The target is an ester cyclase from Actinotalea.

Target sequence: MAEATSHSHALYRRWLEELWNGTPEAAHELVTEDFAGYWPDRTVRGPAELAEVVAQTQQMFTDLTFALAVGPVVEGDLVAGRWIGSGASPEGAVRFAGNDLVRVRDGRIVEYWVGTVTLG

Starting binder: RRVRFTTNFLFGLEIELDIDVDNVNDYDIRIRPPREPVENSAEEVEEALEAIENLLENGDLSERSRRFFRGLYYQLRSLYRDLERRRQ

This is the structural model for those sequences.
Amino acid sequence: MAEATSHSHALYRRWLEELWNGTPEAAHELVTEDFAGYWPDRTVRGPAELAEVVAQTQQMFTDLTFALAVGPVVEGDLVAGRWIGSGASPEGAVRFAGNDLVRVRDGRIVEYWVGTVTLG
Amino acid sequence: RRVRFTTNFLFGLEIELDIDVDNVNDYDIRIRPPREPVENSAEEVEEALEAIENLLENGDLSERSRRFFRGLYYQLRSLYRDLERRRQ
Repeated sequence: MAEATSHSHALYRRWLEELWNGTPEAAHELVTEDFAGYWPDRTVRGPAELAEVVAQTQQMFTDLTFALAVGPVVEGDLVAGRWIGSGASPEGAVRFAGNDLVRVRDGRIVEYWVGTVTLG
Repeated sequence: RRVRFTTNFLFGLEIELDIDVDNVNDYDIRIRPPREPVENSAEEVEEALEAIENLLENGDLSERSRRFFRGLYYQLRSLYRDLERRRQ
């Protein structure tokens, strides 16, 4: 129980640090083959598509950083967390935030839901 | 002729793009905080993809702008794929 909760906390931190702040290839270690990620207007399926999305985002913005702001909070197979993202586009600095809900299965992320908001 | 396109970036930012397809160096891009979600048709996204591809191939872009538009191009391909899945 406590060990499984600790693993889920660590897995969510790796989602931010190893994937989004790190390398797109980490997707293959962090999510299941049947991963489904639900962004407001699209679905991302499987580790390869997730790696593509991360790479594309890192390509669009320099100094891209996702910082954990609240949580994570773990209940059963679910993890909730809030992050603040920042970076630079050719048009200038950007900041945004997201609230994540993650489902964990067999030590990996199987489902991801994000809601995003402006900071300001 | 100008292609004018608005969409949401994956994490909620609104991206507005305006490209003169007859003179691709005459373009504007704006990135704004999220407002109402933008609904795009597959046809709108396809037109934007063609305009961006033309800009990448023929435009006089800085390396930073080129990286931005290349990333945007592939994100829009992903959006196009998702829109086509929903229609089936």

All structures and binding outcomes here are predictions from modeled complexes, not measurements.

How does the starting binder, the first incumbent, respond to F11W, R64W, Q75R and D82M?

Result: The mutant is predicted to weaken binding. In the binder's loop, W11 keeps most of F11's aromatic neighbors, trading target W39 for T116. On helix 2, W64 lies against target A88, S89 and P90, while M82 lets go of target R42 and T43. R75 gives up glutamine's hydrogen bonds for a salt bridge to target D41, but sits near the positive R42. Repulsion may contribute, though no mutation is isolated.

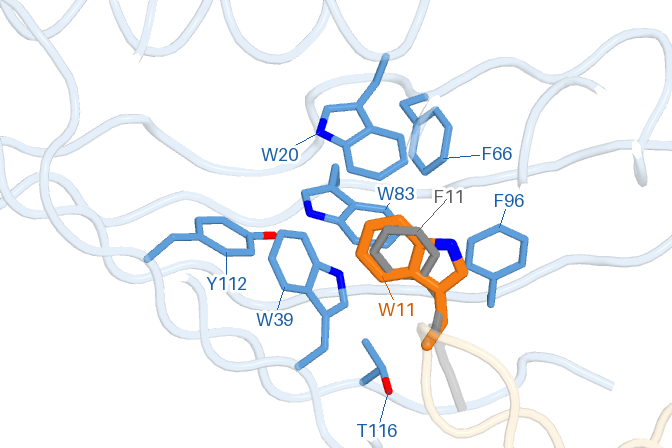
F11W amid target W20, W39, F66, W83, F96 and T116, with the old side chain gray, the new one orange and target residues blue. The close-ups each come from a single predicted structure, whose polar contacts are dashed; only those that persist from model to model count as bonds in the text.

What does F9H do in strand 1?

Result: Predicted binding is about the same, so F9 stays. Histidine rests against target T57, M60 and F61 just as phenylalanine does, suggesting that a more polar ring can fill this spot.

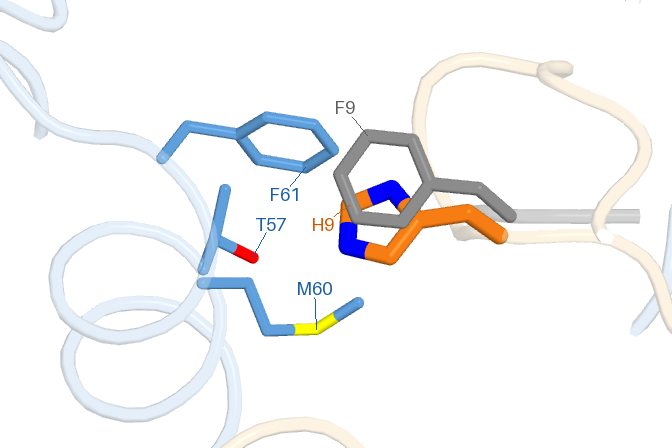
F9H beside target T57, M60 and F61.

What follows from S65Q in helix 2?

Result: Little changes in predicted binding, and the incumbent stands. Serine only grazes target P90, whereas the longer glutamine settles against it, apparently to little benefit.

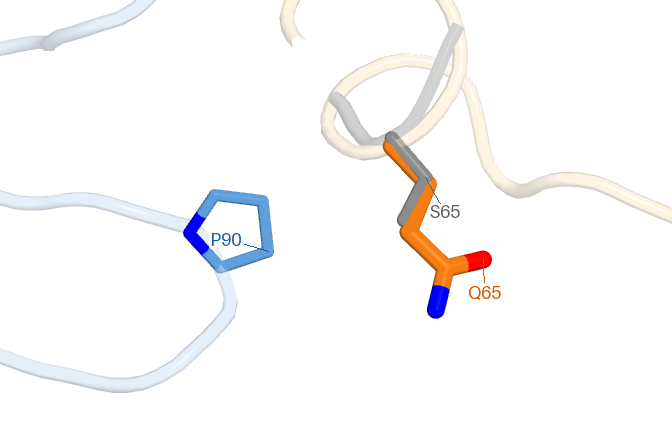
S65Q beside target P90.

How do F11N, F68L, R70Y and Y74F fare together?

Result: They are predicted to weaken binding greatly and are dropped. The mutant cannot be placed reliably, so its contacts are unknown. In the incumbent, F11 nestles among target W20, W39, F66, W83 and F96, a site that seems ill suited to a small polar asparagine. On helix 2, F68 covers target M60 and P90, R70 skims Q59 and Y74 leans on Q56, so the damage could have several sources.

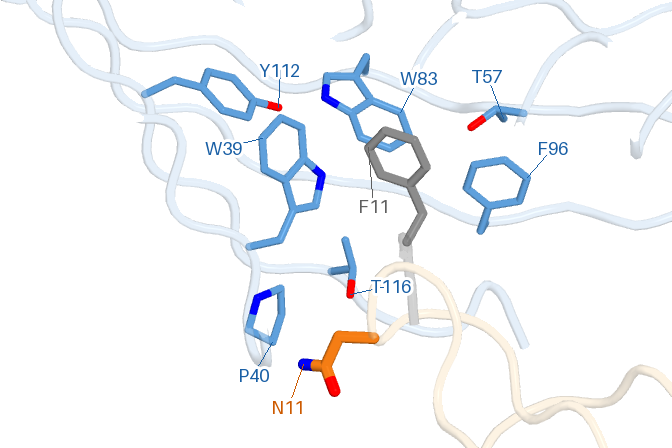
F11N, overlaid on the incumbent's pose, with target W39, W83, F96 and T116.

What is the effect of R64L in helix 2?

Result: This mutation is predicted to strengthen binding, and the mutant becomes the incumbent. Arginine hydrogen-bonds to the backbone of target S89 and touches P90, while leucine simply lies against both. Binder I31 also gains target E91, and binder R67 reaches target Q58 and T62. The lost hydrogen bond seems dispensable, and shedding a long, positive side chain may help this edge settle.

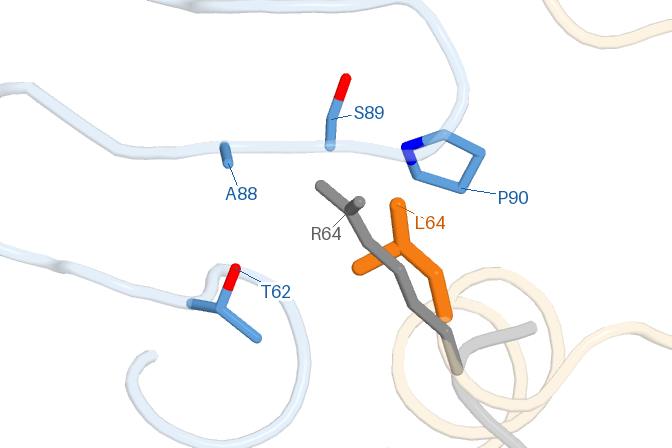
R64L with target T62, A88, S89 and P90.

What happens with F68K, also in helix 2?

Result: A large weakening of binding is predicted, and F68 stays. Its ring sits against target M60, F61 and P90, whereas the lysine mutant has no dependable bound arrangement. A flexible, charged side chain is probably a poor cover for this nonpolar patch.

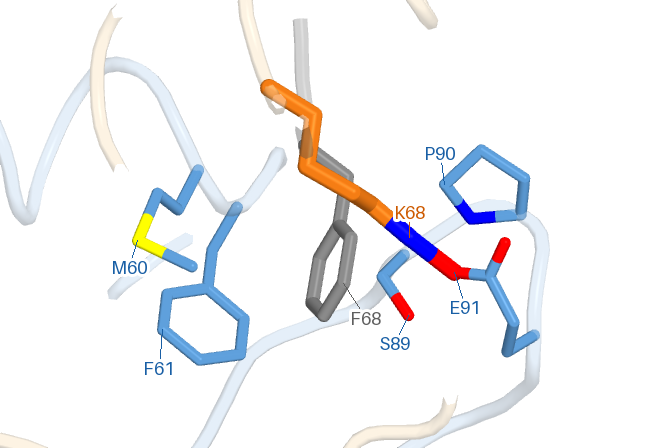
F68K with target M60, F61 and P90.

How does the combination P34I, L64V, Q75K and S78V perform?

Result: It is predicted to weaken binding and is set aside. K75 makes no lasting contact where glutamine engages target R42, Q56, T57 and M60. V64 shifts from target P90 toward T62 and A88, and binder L13 loses target V94 and F96. Positions 34 and 78 contribute little before or after. Lost contacts at binder 75 and 13 are plausible causes, but remain unseparated.

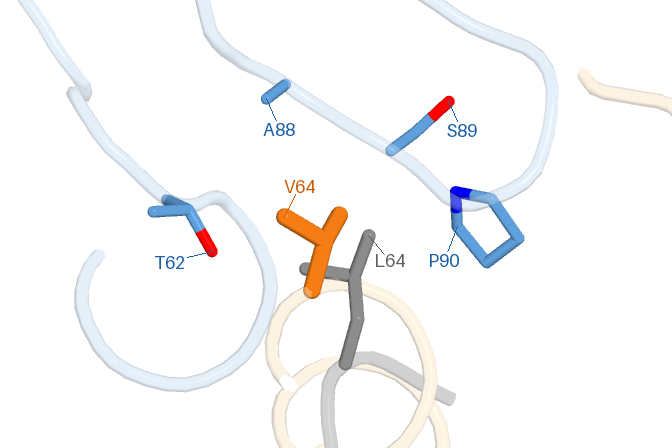
L64V with target T62, A88, S89 and P90.

What comes of I31L, L64E, Q75Y and L79Y?

Result: Together they are predicted to strengthen binding, and all pass into the new incumbent. On helix 2, Y75 keeps only target Q56, Y79 takes over leucine's contact with R42, and E64 holds P90 but not S89. In strand 3, L31 retains target E91 and releases V94. These thinner contacts do not explain the gain. It may come from elsewhere, since binder G12 now forms backbone hydrogen bonds to target T116 and T118, and binder N8 meets target D41.

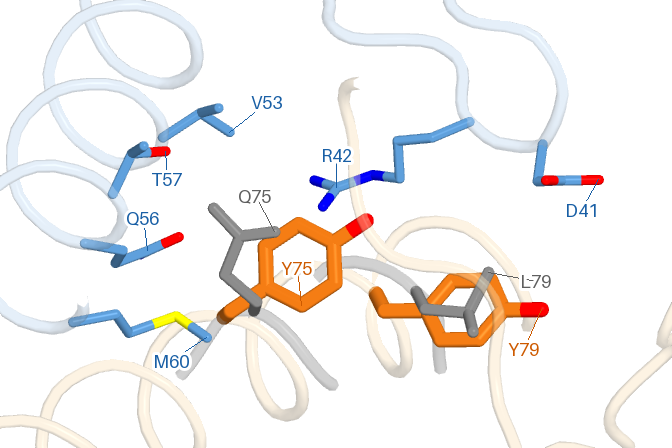
Q75Y and L79Y with target R42, Q56, T57 and M60.

Where do L13I, E36R, E64I and Y75F leave the design?

Result: Predicted binding is essentially level, and none is adopted. In strand 2, I13 keeps target F61 and F96 but loses T118. I64 adds target S89 to P90, while F75 only brushes R42 and Q56. Loop position 36 stays clear of the target with either charge. Small gains and losses may cancel.

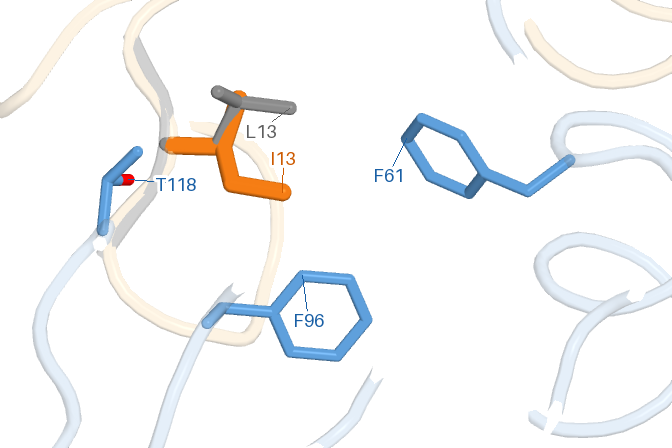
L13I with target F61, F96 and T118.

What do L13I, E64L, S65D and Y79R do as a set?

Result: The incumbent remains, as predicted binding hardly moves. I13 touches only target F96, and R79 loses tyrosine's close contact with target R42. Meanwhile, L64 and D65 both meet target P90, and the backbone of binder L10 hydrogen-bonds to target D41. Position 64 appears to accept either an acidic or a nonpolar side chain.

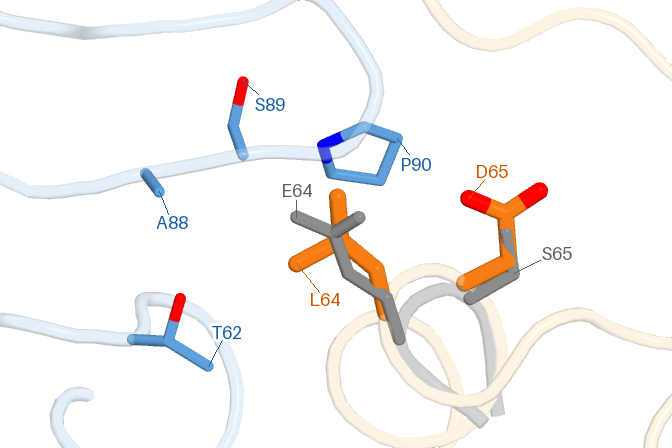
E64L and S65D with target A88, S89 and P90.

How does a mutant carrying L10Q, S65W, R70H and S78Y compare?

Result: It is predicted to weaken binding sharply and is discarded, with its position on the target left uncertain. In the incumbent, loop residue L10 fits against target W39, R42 and V53, and binder S78 hydrogen-bonds to R42. Binder S65 is near target P90, and binder R70 rests on target Q59. Making position 10 polar, or crowding the helix face with large rings, could each be responsible.

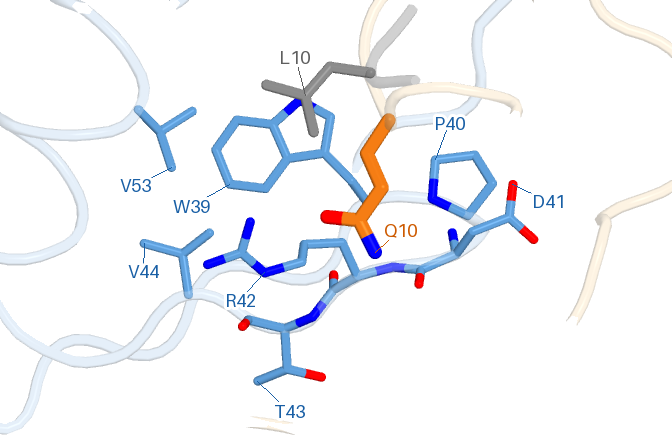
L10Q, overlaid on the incumbent's pose, with target W39, R42 and V53.

What is the outcome of F9Y, F11L, Y79F and R85K?

Result: Predicted binding weakens, so the incumbent holds. Y9 preserves its ring contacts and adds a hydrogen bond to target T57. L11 keeps target F66 and F96 and gains F61, but loses W20, W83 and T116, suggesting that leucine underfills the pocket. On helix 2, F79 loosens from target R42, and K85 lacks arginine's salt bridge to target E49. Any of these losses may matter.

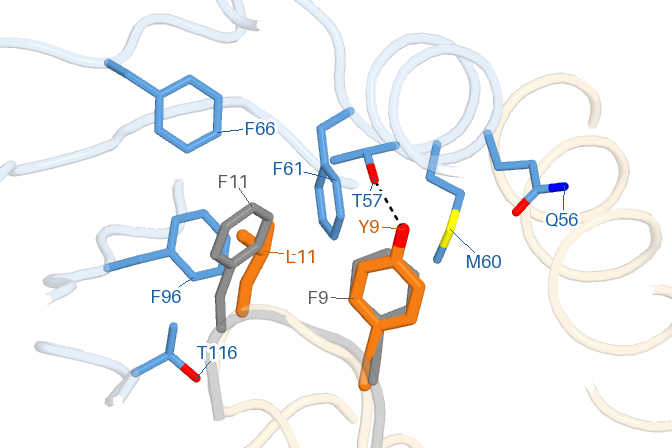
F11L and F9Y with target T57, M60, F61, F66 and F96.

How does G71I in helix 2 turn out?

Result: Isoleucine is predicted to weaken binding severely, and glycine stays. G71 lies just off target Q56, Q59 and M60, and the mutant yields no trustworthy complex. The helix probably passes too close to the target here to admit a branched side chain.

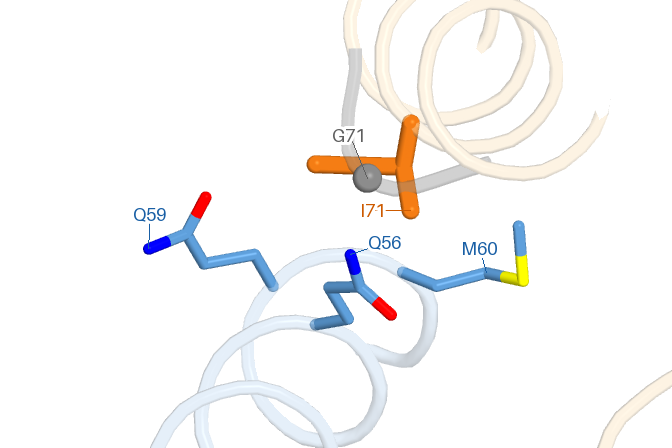
G71I with target Q56, Q59 and M60.

What happens when L13I, I29L, E39H and Y74N are combined?

Result: The set is predicted to strengthen binding and becomes the incumbent. I13 keeps target F96 but loses F61 and T118, and L29 in strand 3 maintains contact with target E91. N74 preserves tyrosine's packing and backbone hydrogen bond with target Q56, so the ring seems unnecessary. Loop position 39 stays off the target, while binder D82 gains packing against target R42. The contacts offer no clear explanation, and L13I also appears in mutants with no predicted gain.

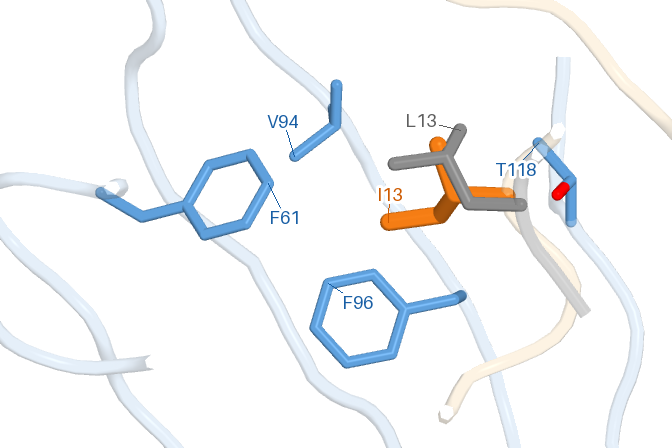
L13I with target F61, V94, F96 and T118.

How do L29I, L31I, D60N and Y79L affect the design?

Result: These mutations are predicted to weaken binding and are not kept. In strand 3, I29 slips away from target E91, and I31 loses target F61. L79 scarcely reaches target R42, while binder position 60, in a loop, touches the target in neither form. Binder F68 also loses target F61, and binder N8 and D82 lose hydrogen bonds to target D41 and T43. The loosening seems spread across the interface.

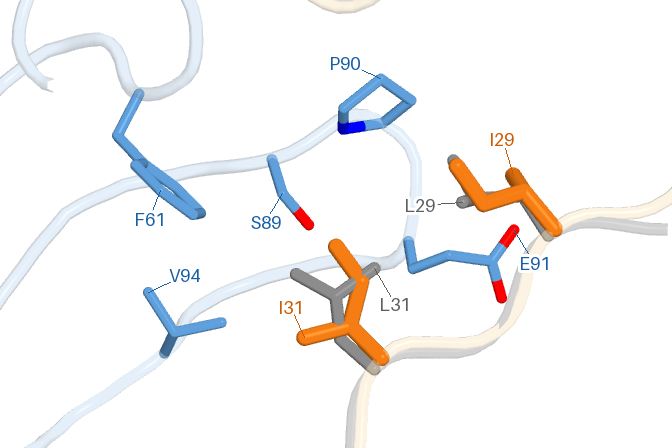
L31I and L29I with target F61, P90, E91 and V94.

What does S65E do in helix 2?

Result: No real change in binding is predicted, so S65 remains. Glutamate reaches target P90 more fully than serine does, but as with glutamine, the added contact seems to count for little.

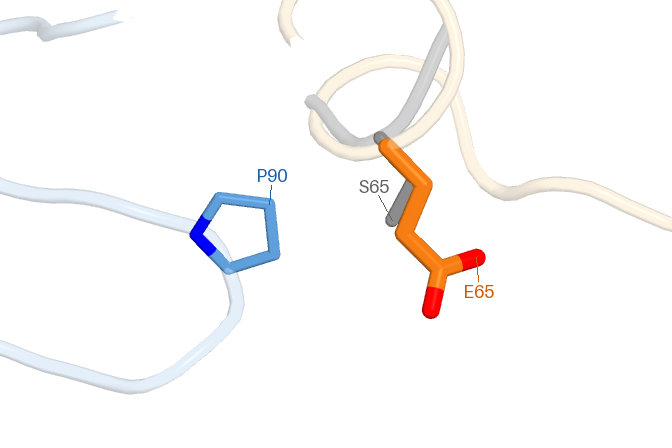
S65E beside target P90.

What is the effect of L17I in strand 2?

Result: Predicted binding holds steady, and L17 is retained. Neither side chain engages the target, which fits the neutral outcome of this conservative swap.

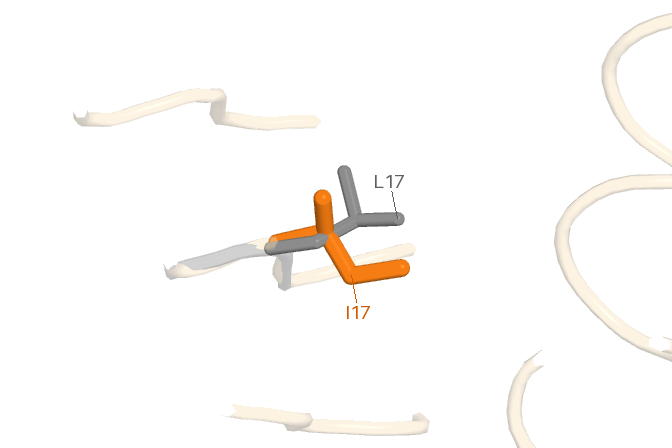
L17I, with no target residue close enough to be drawn.

The best design overall carries L13I, I29L, I31L, E39H, R64E, Y74N, Q75Y and L79Y. It is predicted to bind far more strongly than the starting binder, with a confidently modeled interface.

Final binder: RRVRFTTNFLFGIEIELDIDVDNVNDYDLRLRPPREPVHNSAEEVEEALEAIENLLENGDLSEESRRFFRGLYNYLRSYYRDLERRRQ

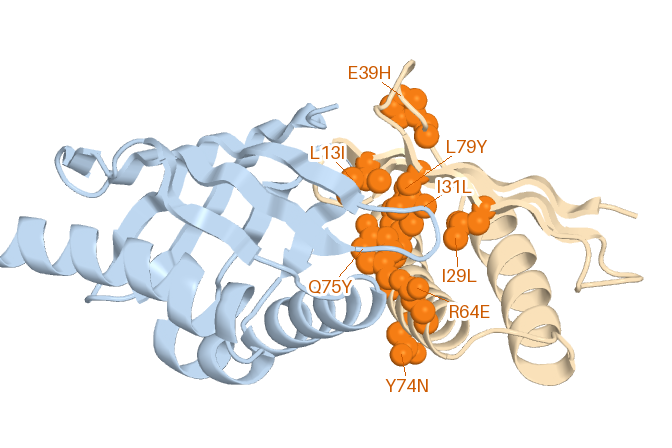
The final complex, with the target pale blue, the binder pale orange and side chains that differ from the start shown as orange spheres.

For this target, the predictions favor a nonpolar anchor at binder positions 9 to 13. Phenylalanine at 11 occupies the pocket of target W20, F66, W83 and F96, flanked by a ring at 9, leucine at 10 and isoleucine or leucine at 13. The backbone of binder G12 hydrogen-bonds to target T116 and T118, and leucines at binder 29 and 31 lie against target E91.

Along helix 2, the clearest predicted preferences are phenylalanine at 68, over target M60, F61 and P90, and glycine at 71. Single mutations argue against lysine at 68 and isoleucine at 71, and favor leucine over arginine at 64, where glutamate also serves. Position 65 accepts several polar residues. Further along, the favored design sets N74 and Y75 against target Q56, surrounds target R42 with S78, Y79 and D82, and pairs R81 and R85 with target E52 and E49.

The predictions also caution against replacing F11 or L10, placing a positive charge at 75, or adding bulk at 78, although each of these is tested only alongside other mutations.